# Recognition of the toxin RelE by a nanobody

The surface covered by the nanobody lay across the β-strands of RelE, a bacterial addiction module toxin, and extended onto neighbouring loops and part of a helix. Aliphatic side chains and a loop tryptophan formed a nonpolar patch, bordered by polar and charged groups.

Target sequence: MSWAISWEKRALKELAKLDRQHRTRVVEAVEGLAKDPFQGTAIEGQWEGLRRLRVGSYRVIYALDRGQLLVLVLRVGHRREVYR

Starting nanobody: QVQLVETGGGLVQPGGSLRLSCTASGFAFKFYPMNWVRQAPGKGLEWLSRILAKSGKAKYADSVKGRFTISRDNAKNTLYLQMNSLQPDDTAVYFCAREAIGAPPGIDGLDSWGQGTQVTVSS

Structure prediction before any mutation:
Amino acid sequence: MSWAISWEKRALKELAKLDRQHRTRVVEAVEGLAKDPFQGTAIEGQWEGLRRLRVGSYRVIYALDRGQLLVLVLRVGHRREVYR
Amino acid sequence: QVQLVETGGGLVQPGGSLRLSCTASGFAFKFYPMNWVRQAPGKGLEWLSRILAKSGKAKYADSVKGRFTISRDNAKNTLYLQMNSLQPDDTAVYFCAREAIGAPPGIDGLDSWGQGTQVTVSS
């Protein structure tokens, strides 16, 4: 069963700012969520209900809408900056 | 297009109650912490309350704690503020605002705002 991938506007802008090599790695990792959406780690606290996927030094913040089988990508950024 | 629309403001006597609503569209409301902020005449912005997206856990400014209750209905994409025991000092424009994912707490972390609804508490 394959989930759909949707990108929020901010995540697309953040993705576009990455150099080509890192952008390609992040896109490939996000596409992998269509088949295994739970591979990221659940986030606790203020951002409960969201998940984090590690891609080298970068992090992808995403949500799962299980009723729509949708992976919604919310943020993309370096691990030191994605929570700013 | 992110859109937040507040309704439910009006004129109320001291001690009265009002319930504000904020209808959201253009984003996945159920994943975002949501906030209420007000601006009294001639004053700056005052943060009032925040509700988490999943748990519904809430925080309140001391000025409204015990009198105001924030709630949300994720199926209707709607945020609420129940305001009880209203006093003249509660007179303000009330704004609904979306919290940016990963942003610092407080007003600086709010990335989308409604147009506001006027609440006037007067005899």

Residues are numbered sequentially along each chain, without an antibody scheme. All structures were predicted, and all outcomes came from a computed interface score, untested by experiment. Each mutant was compared with its parent, the best design up to that point.

In the starting model, binder F31 in CDR1 lay against target L50 and A63, while binder K30 paired with target D65. CDR2 met the target loop bearing Q46 and E48, and CDR3 reached target W47, L50, R75 and R84.

## S55→R

The CDR2 substitution S55→R was predicted to diminish binding. Serine had made hydrogen bonds to target E48, one involving backbone. Arginine formed a salt bridge with the same glutamate, but the original bonds disappeared, and binder L52 and K54 no longer rested against it. The charge pair apparently did not repay the loss of the close fit around a small residue.

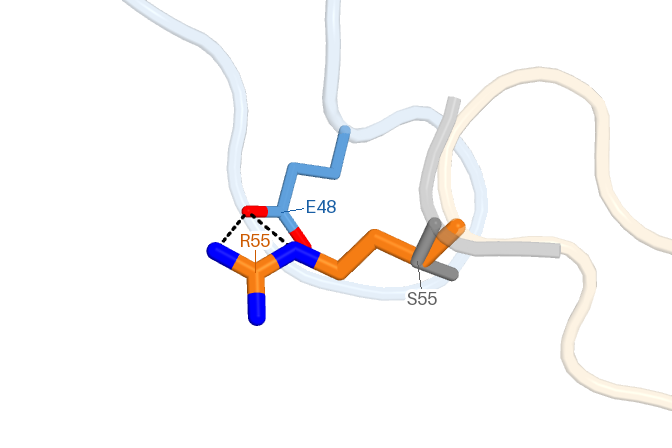
Binder S55→R beside target E48, with the old side chain in gray, the new one in orange and the target in blue. These views use one predicted model apiece and draw its polar contacts as dashes; the text counts only contacts that most of the models share.

## Y32→F/S55→T

The double mutant Y32→F/S55→T was far inferior by the score. In the parent, binder Y32 lay against target E8 and hydrogen-bonded to it, while binder S55 bonded to target E48. The mutant could not be placed reliably on the target. Phenylalanine lacks the tyrosine hydroxyl, and threonine adds a methyl group near the backbone; either change, or both, could have been responsible.

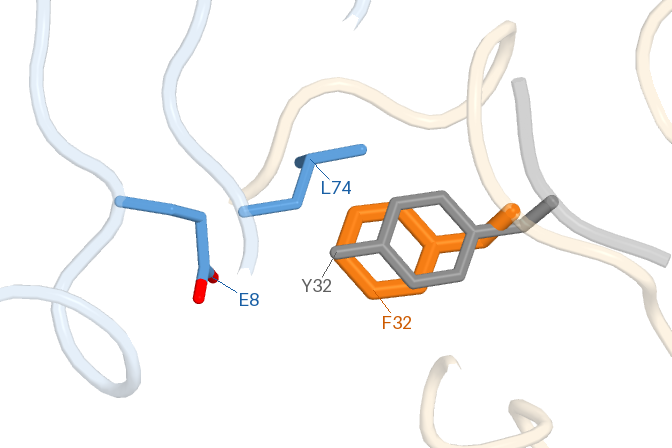
Binder Y32→F with target E8 and L74.

## I101→K

A large loss of binding was predicted for I101→K in CDR3. Isoleucine had nestled against target W47, L50 and R75, with a backbone hydrogen bond to the arginine. No dependable complex emerged for lysine, which would presumably have brought a positive charge into largely nonpolar surroundings and close to another cation.

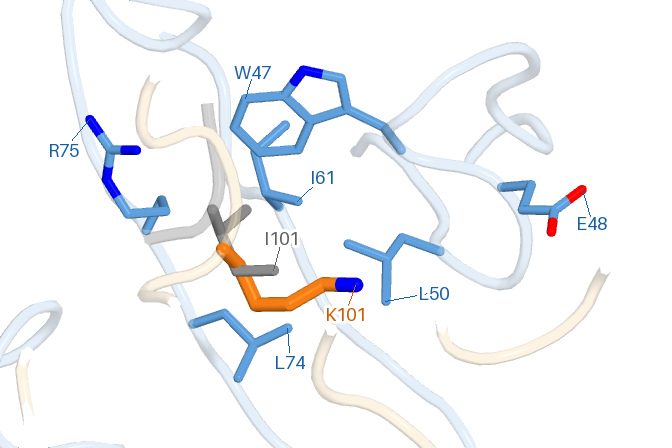
Binder I101→K among target W47, E48, L50, I61, L74 and R75.

## G102→P

G102→P was expected to diminish binding sharply. The binder glycine had shared a main-chain hydrogen bond with R84, the last residue of the target, whereas the mutant's binding mode was uncertain. Proline has no amide hydrogen and restricts backbone rotation, and either property may have interfered with this pairing.

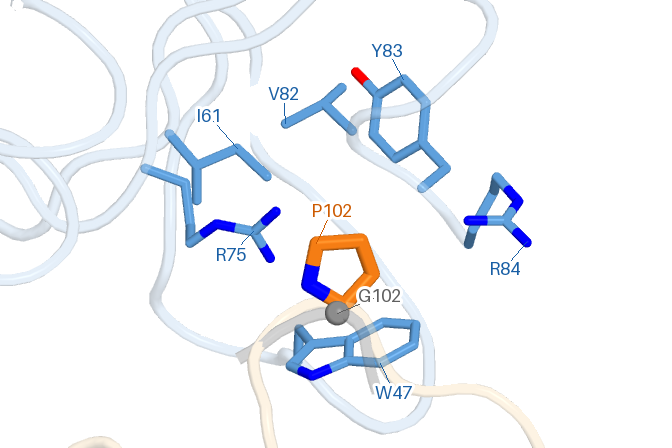
Binder G102→P near target W47, I61, R75, V82, Y83 and R84.

## I101→F

By the score, I101→F was greatly inferior to the parent. The contacts of isoleucine with target W47, L50 and R75 gave way to a complex too uncertain to interpret. Since phenylalanine is also nonpolar, the result suggested that hydrophobicity was insufficient here, perhaps because the site could not accommodate a broad, rigid ring.

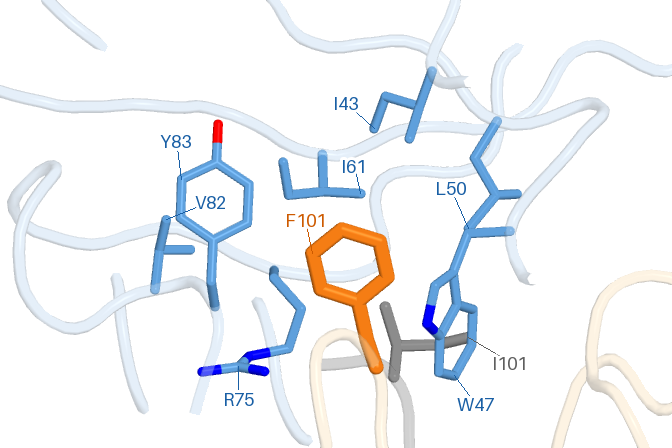
Binder I101→F with surrounding target residues, including W47, L50, I61, R75 and Y83.

## A58→P/A103→S

Together, A58→P/A103→S were predicted to boost binding, and this mutant became the parent. Binder position 58 made no persistent contact with the target as either residue. Binder A103 had only grazed target Q46, W47 and R84, and serine merely brushed W47. These contacts did not explain the gain, which could not be assigned to either substitution alone.

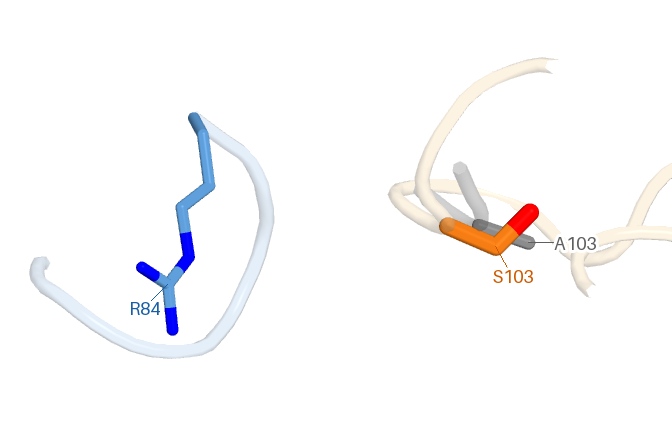
Binder A103→S near target R84.

## I101→L

The substitution I101→L was far inferior by the score. Where isoleucine had fitted against target W47, L50 and R75, leucine yielded no trustworthy arrangement of the two proteins. These isomers differ in branching, isoleucine at the β-carbon and leucine one carbon farther out. The site therefore seemed sensitive to shape, possibly preferring bulk close to the backbone.

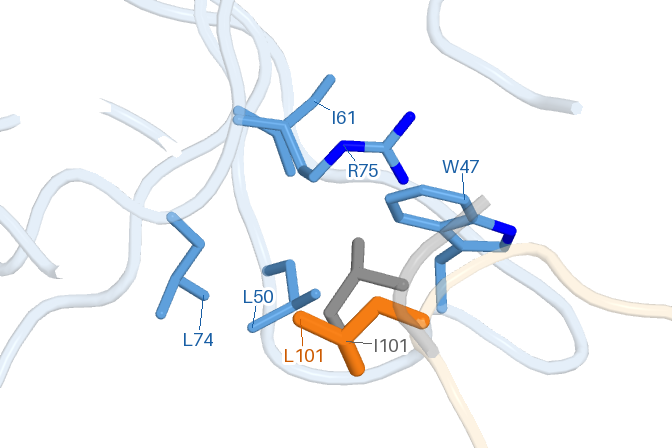
Binder I101→L among target W47, L50, I61, L74 and R75.

## P33→I

In CDR1, P33→I proved superior by the score and was carried forward. Proline had touched target W47, whereas isoleucine lay against both Q46 and W47. New hydrogen bonds joined the backbone of binder A28 to target E8 and binder R50 to target Q46, and binder I101 reached target L74. Meanwhile, target E48 lost its contacts with binder L52 and S55. The broader packing and new bonds apparently outweighed that loss.

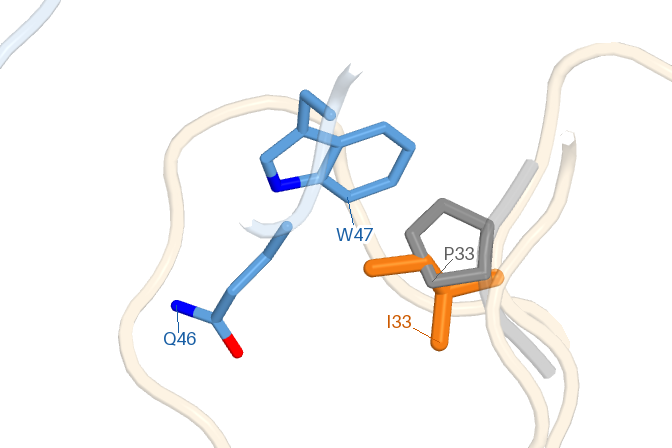
Binder P33→I beside target Q46 and W47.

## E99→L

Predicted binding was essentially unchanged by E99→L, and the parent was retained. Both side chains rested on target W47, suggesting that this contact did not need a charge. Binder I101 gained contact with target I61, and binder S103 made backbone hydrogen bonds to target Q46 and W47, but the bond from binder R50 to target Q46 was lost. These changes may have offset one another.

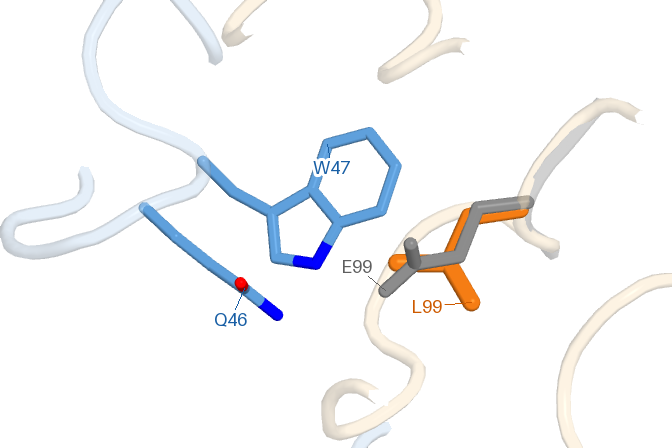
Binder E99→L with target Q46 and W47.

## R98→Y

R98→Y, at the base of CDR3, was inferior by the score. Arginine had made only marginal contact with target E8, and tyrosine found no lasting partner. The hydrogen bond between binder R50 and target Q46 also disappeared. Arginine may have acted indirectly, by supporting the loop or by supplying positive charge near the glutamate.

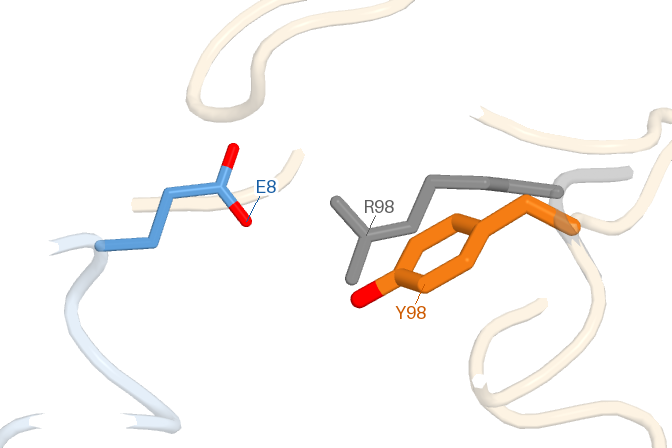
Binder R98→Y near target E8.

## I101→P

The mutant I101→P was predicted to boost binding and became the new parent. Proline preserved the packing against target W47, L50, L74 and R75, kept the backbone hydrogen bond to R75, and also reached target I61. Around it, binder Y32 met target L74, binder G102 formed a main-chain hydrogen bond with target Y83, and binder S103 bonded to target R75.

Unlike lysine, phenylalanine and leucine, proline holds all its carbons close to the backbone. Its compact ring plausibly suited the nonpolar patch while fixing CDR3 in a conformation that aligned the next residues for hydrogen bonding.

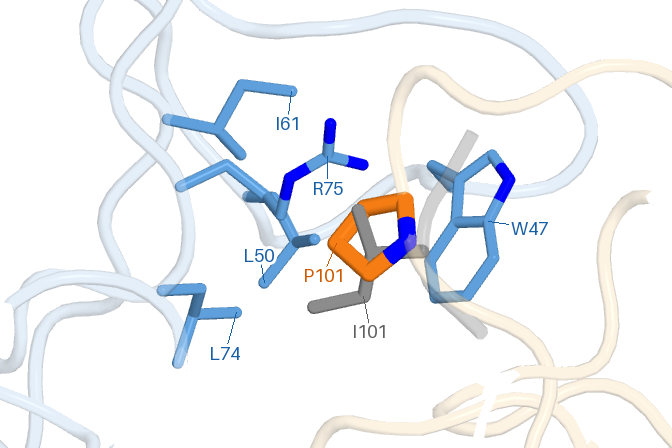
Binder I101→P among target W47, L50, I61, L74 and R75.

## S55→I/D111→E

The pair S55→I/D111→E was predicted to diminish binding greatly. Binder position 55 had no stable target contact before or after, and glutamate at binder position 111 retained the aspartate's packing and salt bridge with target R10. Binder R98 gained a salt bridge to target E8, while binder P101 lost contact with target L74. These modest changes did not account for so large a decline, and neither substitution could be singled out.

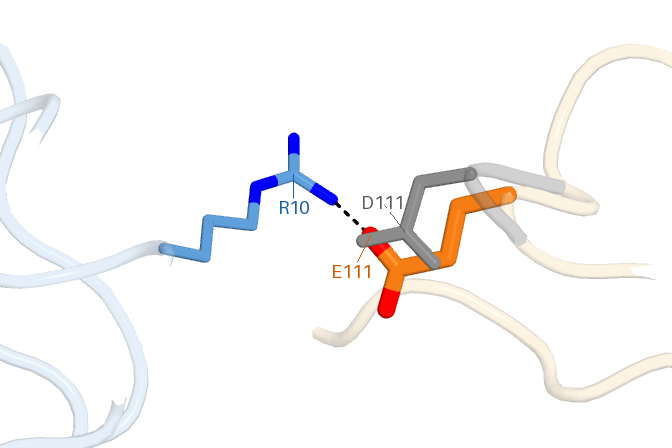
Binder D111→E beside target R10.

## L52→T

L52→T was about level with the parent by the score and was not kept. Threonine lay against target Q46 as leucine had, and binder S55 recovered a hydrogen bond to target E48. This contact with a polar loop residue seemed to tolerate a smaller, more polar side chain.

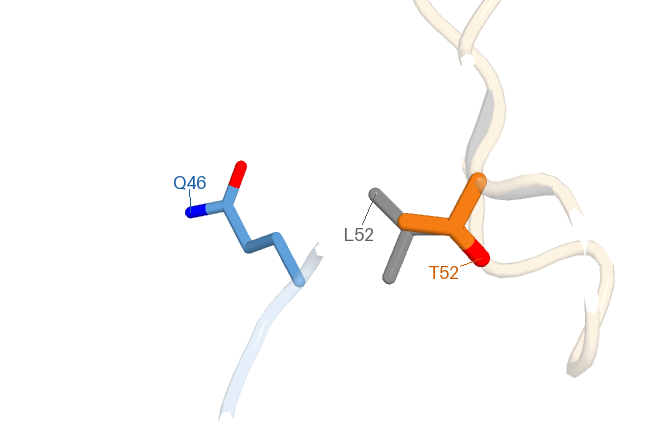
Binder L52→T beside target Q46.

## I33→P

The reversion I33→P was inferior by the score. Proline kept contact with target W47 but gave up Q46, and binder L52 and S55 regained their original contacts with target E48. At the same time, binder F31 parted from target L50, and binder R50 from target Q46. The exchange had now favored isoleucine in both directions, suggesting that engagement of target Q46 and the nonpolar patch mattered more than the bonds to E48.

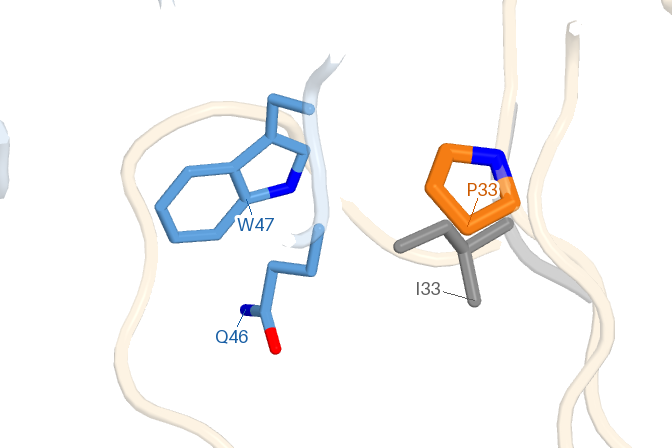
Binder I33→P with target Q46 and W47.

## E99→Y/G102→L

The combination E99→Y/G102→L left predicted binding much the same, so the parent stood. Tyrosine took over the contact with target W47. Leucine kept the main-chain bond to target Y83 and added packing against target I61, R75 and V82. Binder P105 also met target Y83, while binder R50 lost its bond to target Q46. Glycine was thus dispensable at position 102, at least in this combination, but the extra packing brought no net advantage.

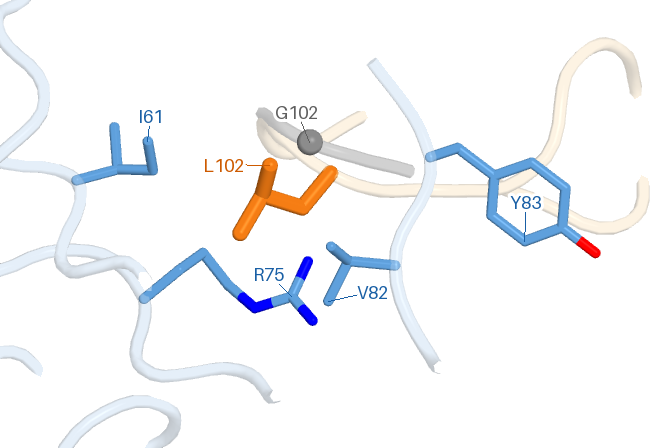
Binder G102→L among target I61, R75, V82 and Y83.

## Y32→G/R98→K

A steep fall in binding was predicted for Y32→G/R98→K. Glycine lost the tyrosine's hydrogen bond to target E8 and its packing on E8 and L74, and lysine lacked the arginine's faint contact with target R10. Binder P101 separated from target L50 and I61, and binder G102 from target Y83. Instead, binder S103 made backbone bonds to target Q46 and W47, and binder P105 touched Q46. Removing the aromatic ring may have let CDR3 shift across the surface, although a contribution from R98→K could not be excluded.

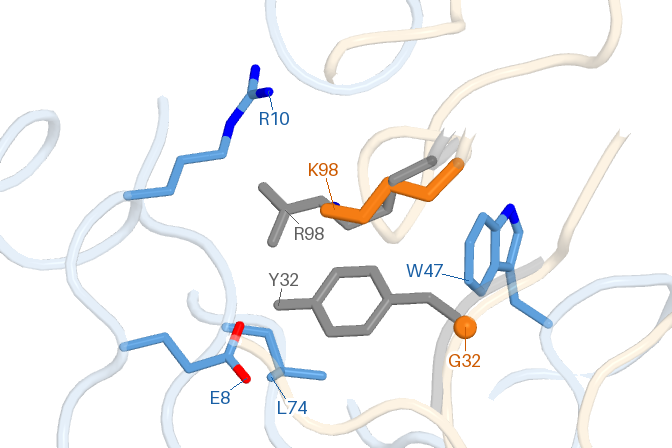
Binder Y32→G/R98→K with target E8, R10, W47 and L74.

## The final design: P33→I/A58→P/I101→P/A103→S

The best design carried P33→I/A58→P/I101→P/A103→S. It was far superior to the starting nanobody by the score, and its interface was predicted with confidence.

Final sequence: QVQLVETGGGLVQPGGSLRLSCTASGFAFKFYIMNWVRQAPGKGLEWLSRILAKSGKPKYADSVKGRFTISRDNAKNTLYLQMNSLQPDDTAVYFCAREAPGSPPGIDGLDSWGQGTQVTVSS

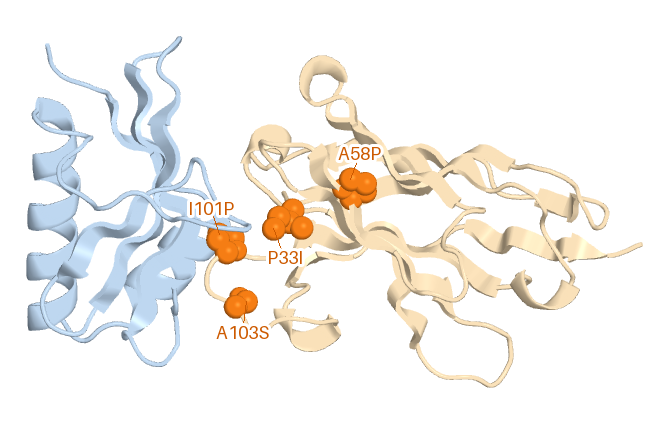
The whole final complex, with the target in pale blue, the binder in pale orange and the side chains that differ from the start as orange spheres.

## What RelE asked of a binder

The predictions favored a compact nonpolar residue at binder position 101, seated against target W47, L50, I61, L74 and R75. Proline served best and isoleucine next. Beside it, the preferred design had a backbone at position 102 able to pair with target Y83, and a serine at 103 bonded to target R75, although that serine was introduced only together with P58.

In CDR1, the models favored isoleucine at position 33, spanning target Q46 and W47, and retained aromatic residues at 31 and 32, with the tyrosine bonded to target E8. Polar links completed the interface: binder K30 with target D65, binder D111 with target R10, and binder R50 with target Q46. Binder positions 52 and 99 appeared more permissive.

The predictions argued against lysine, phenylalanine or leucine at binder position 101, proline at 102, arginine at 55 and tyrosine at 98. They also disfavored both double mutants that removed Y32, as well as S55→I/D111→E. Added salt bridges or packing did not by themselves ensure better predicted binding, which appeared to depend chiefly on a close fit to the nonpolar patch and on the backbone hydrogen bonds beside it.